# Side chain by side chain: a minibinder for a bacterial 4Fe-4S protein

The target is a bacterial 4Fe-4S dicluster domain-containing protein.

Target sequence: MKEVRYYSQIDEDACTGCKRCEVVCPPAAISVVNKIARVDKDRCLACTKCWQLCPAGAVSIIPRTDERMVGVDHDEVDQDAIEDLCRKAHFFPEQFICACTLTTAKELAAAILLGAETPEDVTAMTGVRSGCAIYCMSPIIRMLKAYGITMQPPVNHRWYDLSLSLWDVPDEVAENYPGYYLKEDRREFP

Starting minibinder sequence: GPREELREQLREMVREAARYALEEAGKALEEGDEPKARRILESFVDILYYSEDSPDYLEIALEVADEYDDEAARELKELVRRYRDR

Predicted structure:
Amino acid sequence: MKEVRYYSQIDEDACTGCKRCEVVCPPAAISVVNKIARVDKDRCLACTKCWQLCPAGAVSIIPRTDERMVGVDHDEVDQDAIEDLCRKAHFFPEQFICACTLTTAKELAAAILLGAETPEDVTAMTGVRSGCAIYCMSPIIRMLKAYGITMQPPVNHRWYDLSLSLWDVPDEVAENYPGYYLKEDRREFP
Amino acid sequence: GPREELREQLREMVREAARYALEEAGKALEEGDEPKARRILESFVDILYYSEDSPDYLEIALEVADEYDDEAARELKELVRRYRDR
């Protein structure tokens, strides 16, 4: 479980509607409608990616006044289903898949079994992808696929165009770290 | 300040994760499942190696491994050494 103490707030007068924050947001907490960005505080993880990338300086990081906890209690989910899903995705349930929240494959499987259908849903439920976004993206995609969910790439053929993503990893890095299956996953997701 | 507080919370999370990894890998070794134990430890060391504060986090993992003094702890230390030599 991770406490989320902040959220992103958009200055609508400064916002130009460029959509960079929408594209980079790991939990899909930001939507741009009529050239104005809006933040869903219940999905925001306060990872600051939108703040770092906004060219108009329209993003502020605001302390929350309420308690928000992120994480999935996998003990509350069918353990046989978790094990079956992890096995189909070629994970031991106990192995780690994310550095930012130190999330295991078991928690990832539990999130999917509880209704996560996209990488963004998984992120909103578990906090994964809120940091480097290298290690966890392939495991997330692979487990969603193993569950039977077919995903489409982003419009521009890049996941998370404005942040480090599977397609932005240099070939040398992908070759040096075969345990993350980066090359294999690139071939599956055009 | 807030950044220092977050860094200390992350260090504590690394300690807790190291204990979890060693205990689960230890259980796998007791069951004779060496591939599972290796994969648990490898996934943990991989995650720490790519962290912003990788040298500090790898040292925390080694300190926790010293508390266990078992086969899983020895394997964790070997993995840390290999990653540092990369």

Every structure and binding outcome here comes from computation rather than experiment.

## 1. p.Lys36Gln/p.Ile47Asp/p.Tyr49Phe

What does p.Lys36Gln/p.Ile47Asp/p.Tyr49Phe do to predicted affinity for the target? It lowers it sharply, and no reliable bound structure emerges.

In the starting binder, Lys36 forms a salt bridge with target Glu94, Ile47 rests against the target stretch from Phe96 to Ala99, and Tyr49 has no consistent partner. Removing the bridge and putting a charge against a nonpolar surface could both be costly, but the changes cannot be judged separately. The starting design remains the current lead.

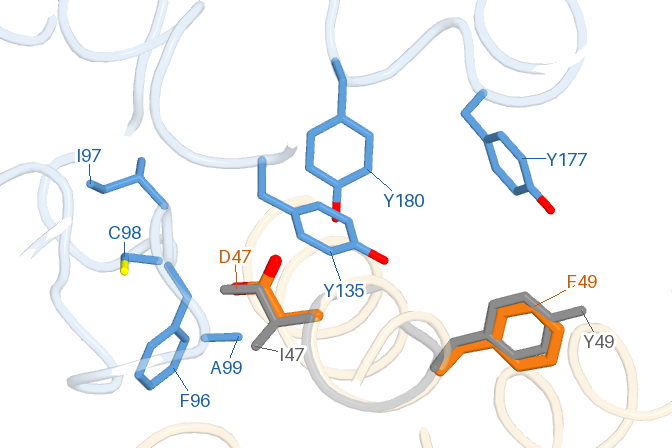
Changes p.Ile47Asp/p.Tyr49Phe are overlaid on the earlier pose near target Phe96 to Ala99 and Tyr135, with old side chains gray, new ones orange and target residues blue. Only one of the repeated predictions is pictured each time, with dashes for its possible hydrogen bonds; the text follows the consensus of the predictions, so the two can differ.

## 2. p.Leu10Arg

A basic question: what does p.Leu10Arg do to modelled affinity? It raises it, and this design becomes the current lead.

Leu10, on the binder's first helix, only grazes target Cys100. The arginine sits near target Lys2, a like charge that would ordinarily repel it, so the contacts do not explain the gain.

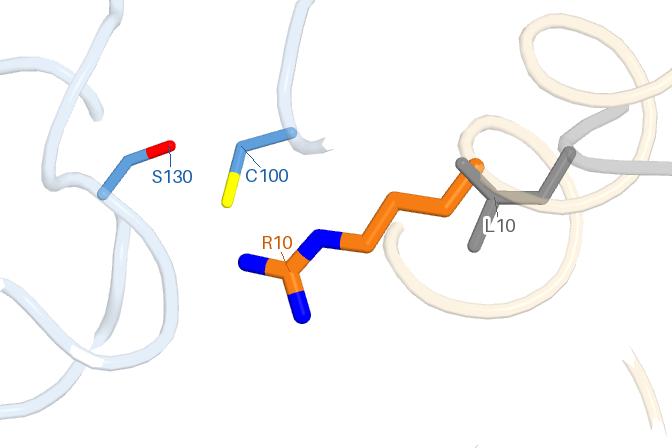
The p.Leu10Arg change is shown with target Cys100 and Ser130.

## 3. p.Lys36Ile

Is predicted binding diminished in the p.Lys36Ile variant? Yes, it is, so Lys36 stays.

From the binder's second helix, isoleucine still leans on target Phe92 but cannot form lysine's salt bridge with target Glu94. Binder Glu5 also loses its salt bridge to target Arg5, and binder Glu24 its packing against Glu94. Position 36 appears to need charge as well as a hydrocarbon surface.

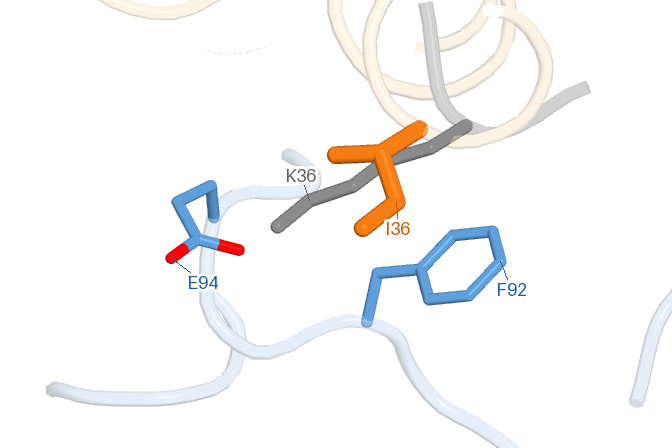
The p.Lys36Ile change appears beside target Phe92 and Glu94.

## 4. p.Pro35Arg

What does p.Pro35Arg do to computed affinity? It raises it greatly, and Arg35 joins Arg10 in the current lead.

Pro35, in the binder's second helix, makes no lasting contact with the target. Arginine reaches across and hydrogen bonds to the backbone of target Arg187 and Phe189. Its long side chain, tipped with hydrogen bond donors, suits backbone carbonyls and probably supplies an extra anchor near the end of the target chain.

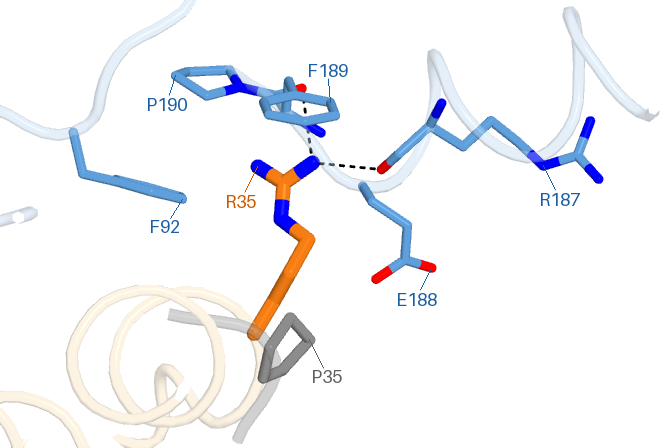
The p.Pro35Arg change is drawn with target Phe92 and Arg187 to Pro190.

## 5. p.Pro2Ile

And what does p.Pro2Ile do to predicted affinity? It leaves it about the same, and Pro2 is kept.

At the start of the binder's first helix, proline has no stable partner, whereas isoleucine settles against target Tyr6 and Ile61. Meanwhile, binder Arg35 loses its hydrogen bond to target Arg187. The gain and the loss may cancel.

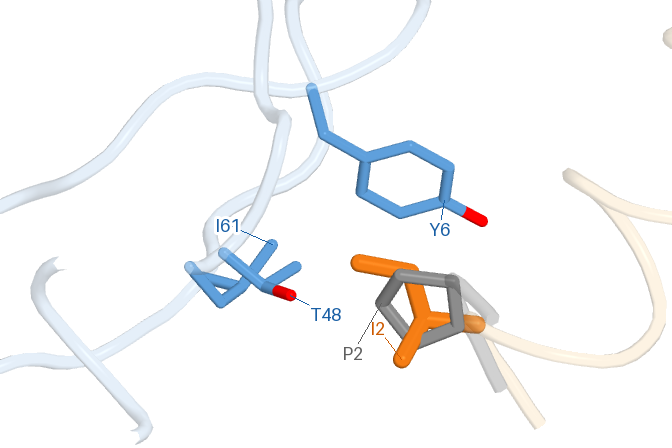
The p.Pro2Ile change is shown near target Tyr6, Thr48 and Ile61.

## 6. p.Ile40Lys

Is modelled binding diminished with p.Ile40Lys? Yes, severely, and the current lead stands.

Ile40, on the binder's second helix, lies against target Glu94. Lysine might seem a natural partner for that glutamate, yet the variant cannot be placed on the target with confidence. The site probably needs compact nonpolar packing more than another positive charge, which binder Lys36 already provides.

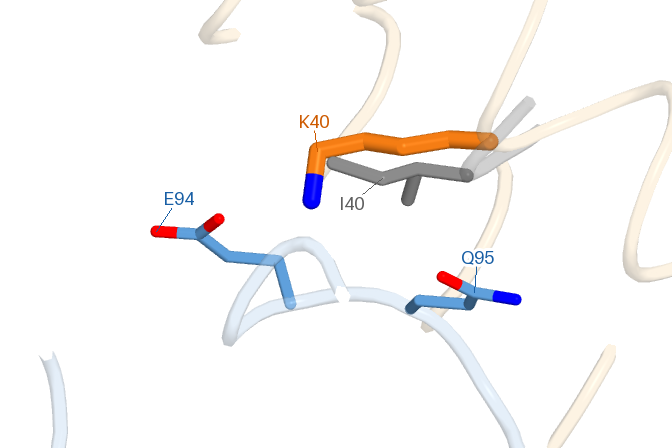
The p.Ile40Lys change appears with target Glu94 and Gln95.

## 7. p.Leu6Phe/p.Ala17Ile/p.Asp46Glu

What does p.Leu6Phe/p.Ala17Ile/p.Asp46Glu do to expected affinity? It lowers it drastically, leaving no dependable model of the complex, and none of the changes is kept.

In the current lead, Leu6 has no regular target contact, Ala17 nestles against target Phe96 and Leu102, and Asp46 hydrogen bonds to target Tyr135. Every replacement is larger. Crowding at binder position 17 is a plausible cause, but this design does not isolate it.

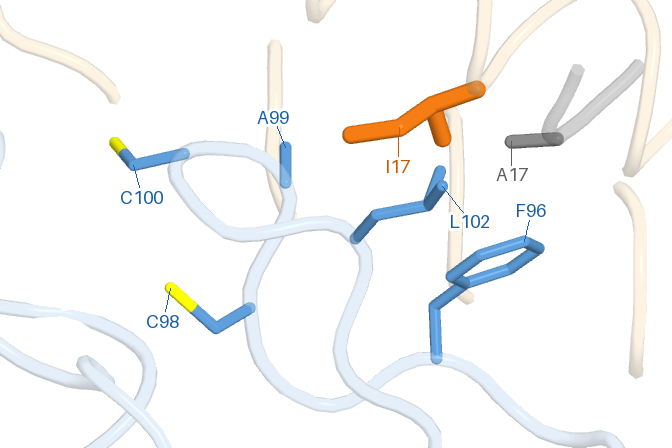
The p.Ala17Ile change is shown among target Phe96, Cys98, Ala99, Cys100 and Leu102.

## 8. p.Ile40Tyr

Put simply, what does p.Ile40Tyr do to predicted affinity? It reduces it steeply, so Ile40 stays.

With an aromatic ring replacing the isoleucine that rests on target Glu94, the binder again has no convincing bound position. Tyrosine and lysine differ chemically, but both extend farther than isoleucine, which suggests that space here is limited.

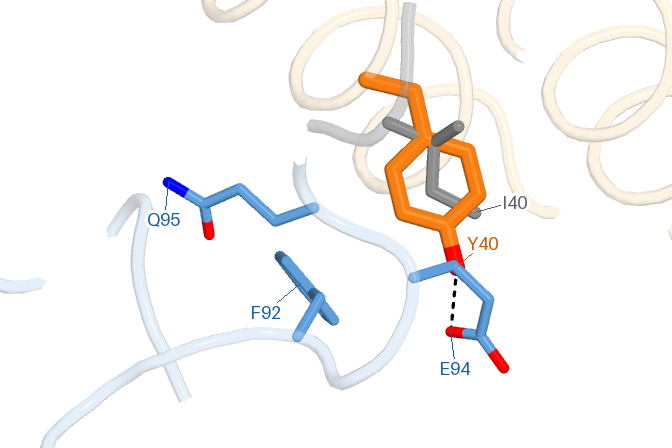
The p.Ile40Tyr change is drawn beside target Phe92, Glu94 and Gln95.

## 9. p.Arg3Val/p.Val14Phe/p.Ile47Lys

Is computed binding diminished in the p.Arg3Val/p.Val14Phe/p.Ile47Lys variant? No, it is enhanced, and all three changes enter the current lead.

On the binder's first helix, Val3 meets target Trp51 where arginine had no steady partner, while Phe14 gives up valine's contact with target Leu102. On the second, Lys47 only brushes target Ala99, Cys132 and Tyr135, whereas isoleucine sat against Phe96, Ala99 and Tyr135.

Elsewhere, binder Leu6 and Glu16 gain packing against target Tyr6 and Leu102 respectively, and binder Gln9 hydrogen bonds to the backbone of target Glu3. The first helix may be seated better, though no single change can take the credit.

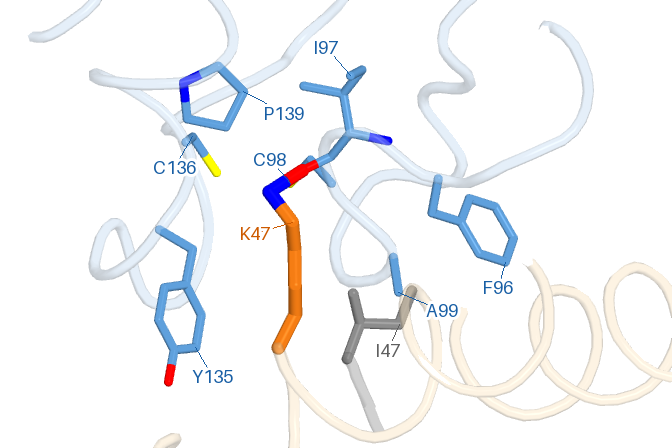
The p.Ile47Lys change appears with target Phe96 to Ala99, Tyr135, Cys136 and Pro139.

## 10. p.Tyr20Phe

What does p.Tyr20Phe do to modelled affinity? It lowers it, and Tyr20 is retained.

This tyrosine on the binder's first helix lies against target Glu94, Phe96 and Thr104, and hydrogen bonds to the Glu94 backbone. Phenylalanine keeps the Phe96 and Thr104 contacts but loses Glu94. Binder Arg35, Lys36 and Ile40 shed contacts too, so the hydroxyl may help position the wider interface.

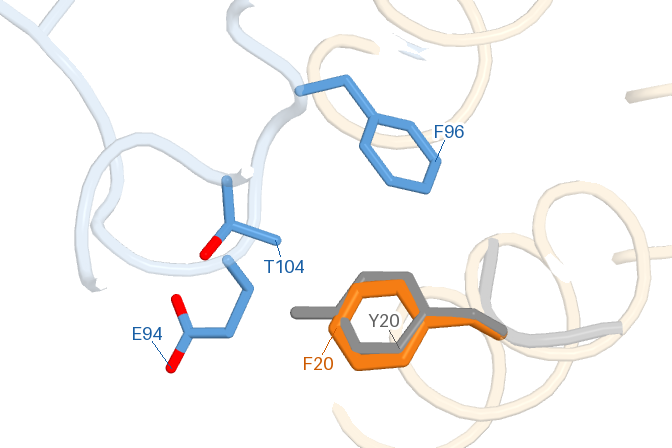
The p.Tyr20Phe change is shown with target Glu94, Phe96 and Thr104.

## 11. p.Tyr20Glu

What, then, does p.Tyr20Glu do to predicted affinity? It reduces it, and the current lead is unchanged.

Glutamate touches target Phe96 but loses tyrosine's contacts with Glu94 and Thr104. A carboxylate cannot donate a hydrogen bond to a backbone carbonyl, and it offers no ring for packing. Binder Phe14 and Ala17 pick up target Ala99, and binder Ala21 picks up Phe96, but these additions apparently fail to compensate.

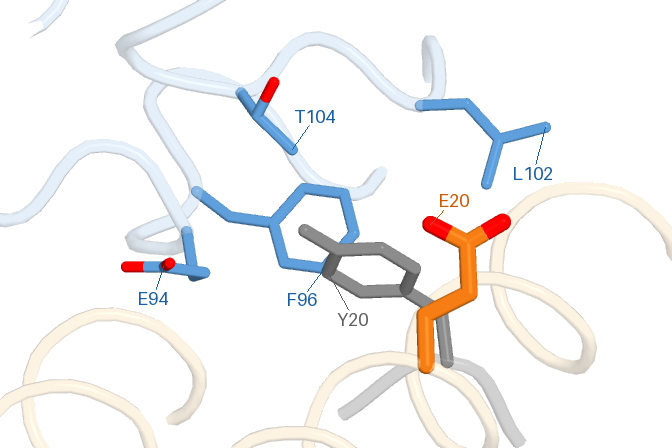
The p.Tyr20Glu change is drawn near target Glu94, Phe96, Leu102 and Thr104.

## 12. p.Lys47Leu

Is expected binding diminished by p.Lys47Leu? Yes, greatly, so Lys47 stays.

Where lysine makes only glancing contact, leucine packs against target Cys98, Ala99 and Tyr135. Binder Phe44 also gains target Ala99, while binder Tyr20 loses its packing on target Glu94. Closer contact at this end of the second helix might disturb the fit elsewhere, although the contacts do not readily explain so large a drop.

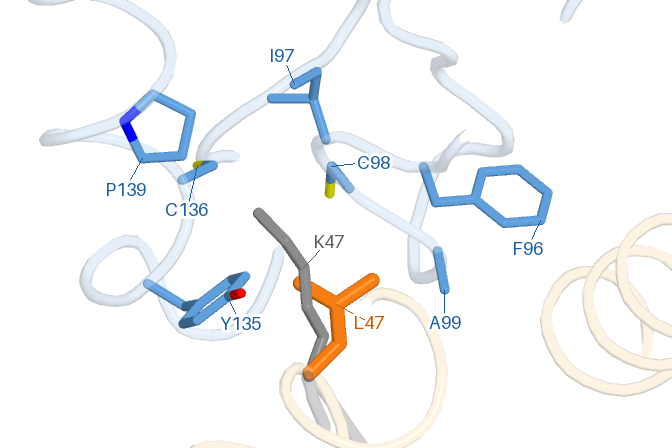
The p.Lys47Leu change appears among target Phe96 to Ala99, Tyr135, Cys136 and Pro139.

## 13. p.Tyr20Gln

What does p.Tyr20Gln do to computed affinity? It lowers it, and the change is dropped.

Glutamine can donate hydrogen bonds, yet it keeps only the contact with target Phe96 and misses the Glu94 backbone. Binder Arg35, Lys36 and Ile40 again lose contacts, despite new packing around target Ala99. Together, the phenylalanine, glutamate and glutamine variants suggest that binder position 20 needs both a ring and a donor at its tip.

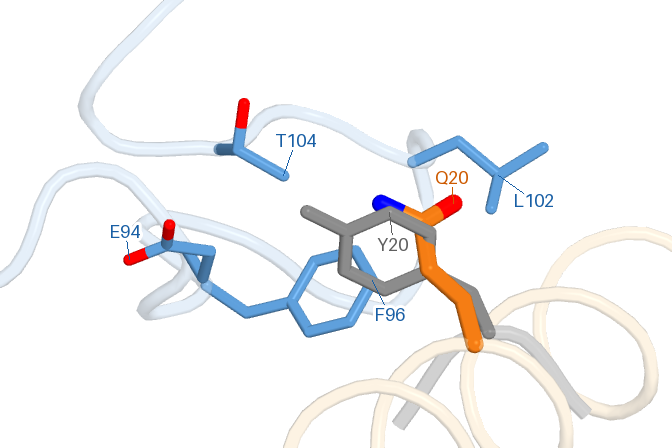
The p.Tyr20Gln change is shown beside target Glu94, Phe96, Leu102 and Thr104.

## 14. p.Ser43Leu

Another simple question: what does p.Ser43Leu do to predicted affinity? It reduces it heavily, so Ser43 remains.

This serine on the binder's second helix fits against target Gln95 and Phe96 and hydrogen bonds to the Phe96 backbone. Leucine touches only Gln95, and binder Tyr20, Lys36 and Ile40 all lose their packing on target Glu94. A new salt bridge from binder Arg39 to target Asp185 does not rescue the design. The bulkier side chain probably pushes the helix off the target loop.

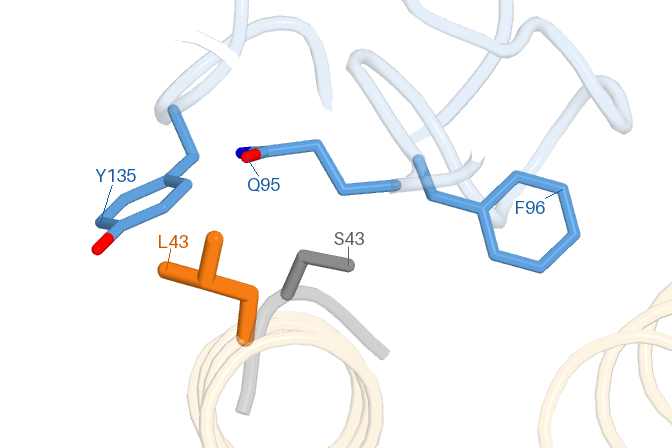
The p.Ser43Leu change is drawn with target Gln95, Phe96 and Tyr135.

## 15. p.Leu48Asp

Is modelled binding diminished in the p.Leu48Asp variant? Yes, and the current lead keeps Leu48.

Neither side chain at this second-helix position holds a target contact. Even so, the binder shifts, its Arg35 losing the bond to target Arg187 and its Tyr50 leaving target Tyr135. Aspartate is charged and a poor helix former, so it may act indirectly by unsettling the binder's own structure.

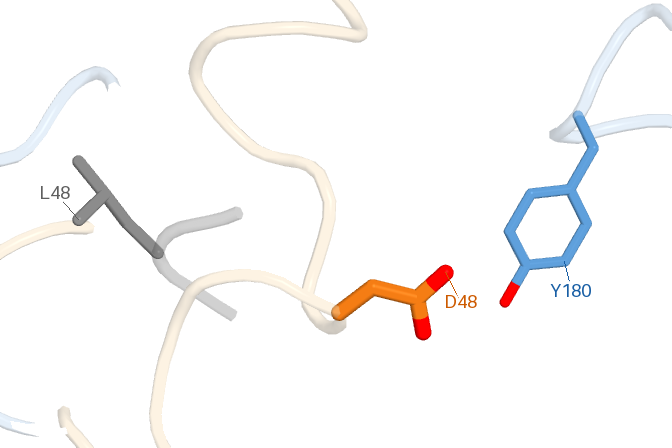
The p.Leu48Asp change is shown near target Tyr180, with the old binder overlaid on the new pose.

## 16. p.Glu16Ile

What does p.Glu16Ile do to expected affinity? It lowers it by a wide margin, and Glu16 stays.

On the binder's first helix, both glutamate and isoleucine rest against target Leu102. A nonpolar side chain would seem a good match for leucine, and the contacts leave the loss unexplained.

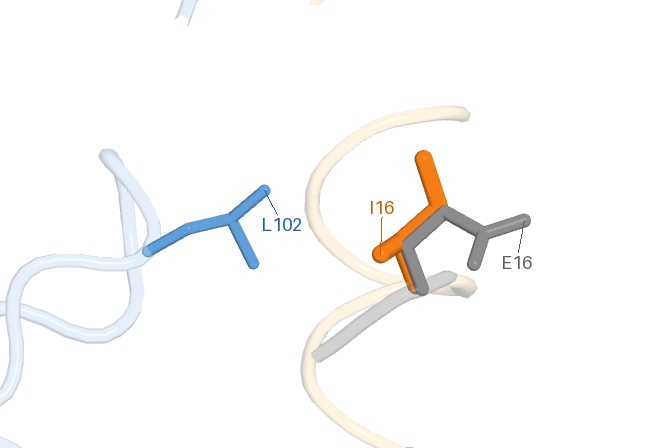
The p.Glu16Ile change appears next to target Leu102.

## 17. p.Phe44Leu

And what does p.Phe44Leu do to computed affinity? It leaves it roughly where it was, so Phe44 is kept.

From the binder's second helix, leucine contacts target Phe96 as phenylalanine does. A sizeable nonpolar side chain seems sufficient here, with or without a ring.

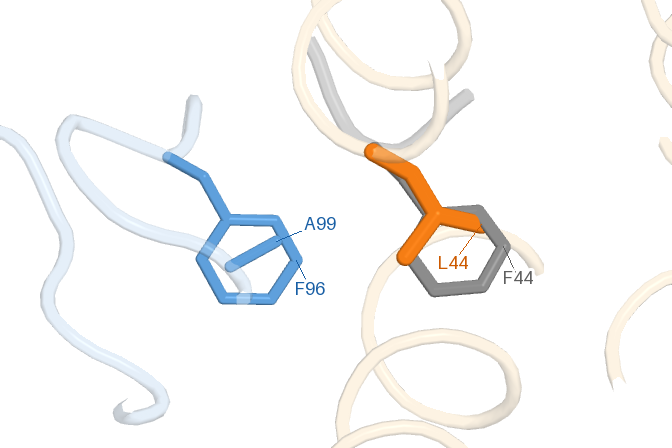
The p.Phe44Leu change is drawn with target Phe96 and Ala99.

## 18. p.Val3Leu

Is predicted binding diminished with p.Val3Leu? No, it is essentially unchanged, and Val3 remains.

Near the start of the binder's first helix, either side chain lies against target Trp51. The broad tryptophan ring appears to accept both, with no clear reward for the extra carbon.

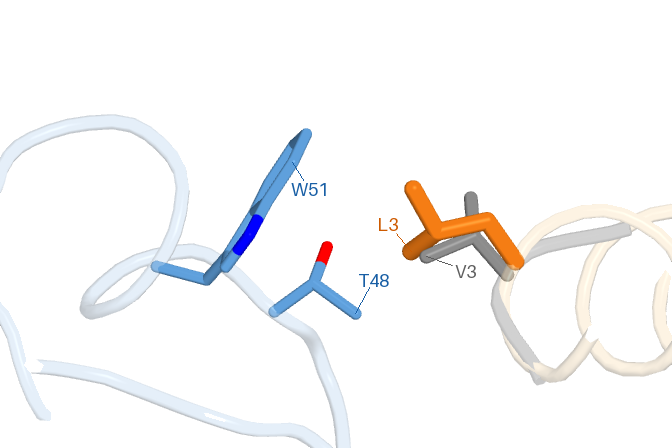
The p.Val3Leu change is shown beside target Thr48 and Trp51.

## What this target wants from a binder

The best design overall is design 9, which carries p.Arg3Val/p.Leu10Arg/p.Val14Phe/p.Pro35Arg/p.Ile47Lys. Its predicted binding is far better than that of the starting design, and its interface is modelled with confidence.

Final sequence: GPVEELREQRREMFREAARYALEEAGKALEEGDERKARRILESFVDKLYYSEDSPDYLEIALEVADEYDDEAARELKELVRRYRDR

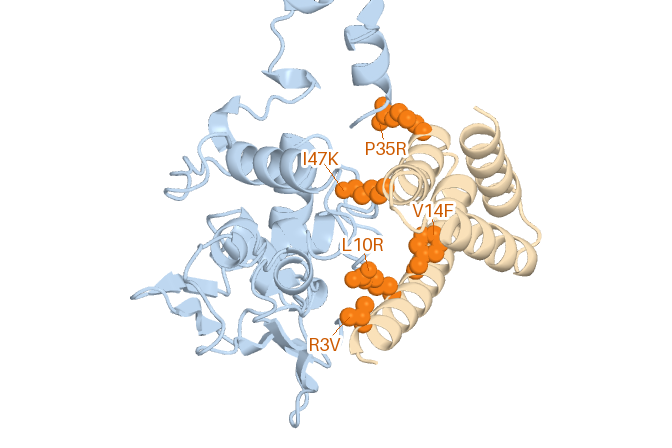
The whole final complex is shown with the target pale blue, the binder pale orange and the side chains that differ from the start as orange spheres.

Above all, the predictions favor a close fit to the target loop from Phe92 to Thr104. On the binder, that means tyrosine at 20 for its ring and hydroxyl, lysine at 36 to pair with target Glu94, a compact nonpolar isoleucine at 40, and a small serine at 43 to bond with the target backbone. Either phenylalanine or leucine serves at 44.

Around that core, they favor arginine at binder position 35, reaching the backbone near target Arg187. Valine and leucine do about equally well at binder position 3, against target Trp51. Binder Arg10, Glu16 and Lys47 are also preferred, for reasons the contacts leave unclear, while Val3 and Phe14 outperform the starting residues only as part of a group.

The predictions argue against longer side chains at binder positions 40 and 43, replacing Tyr20, removing the charge at 36, or putting aspartate at 48. They also caution against adding hydrophobic surface for its own sake: isoleucine at 16 and leucine at 47 both touch nonpolar target residues, yet both sharply weaken modelled binding.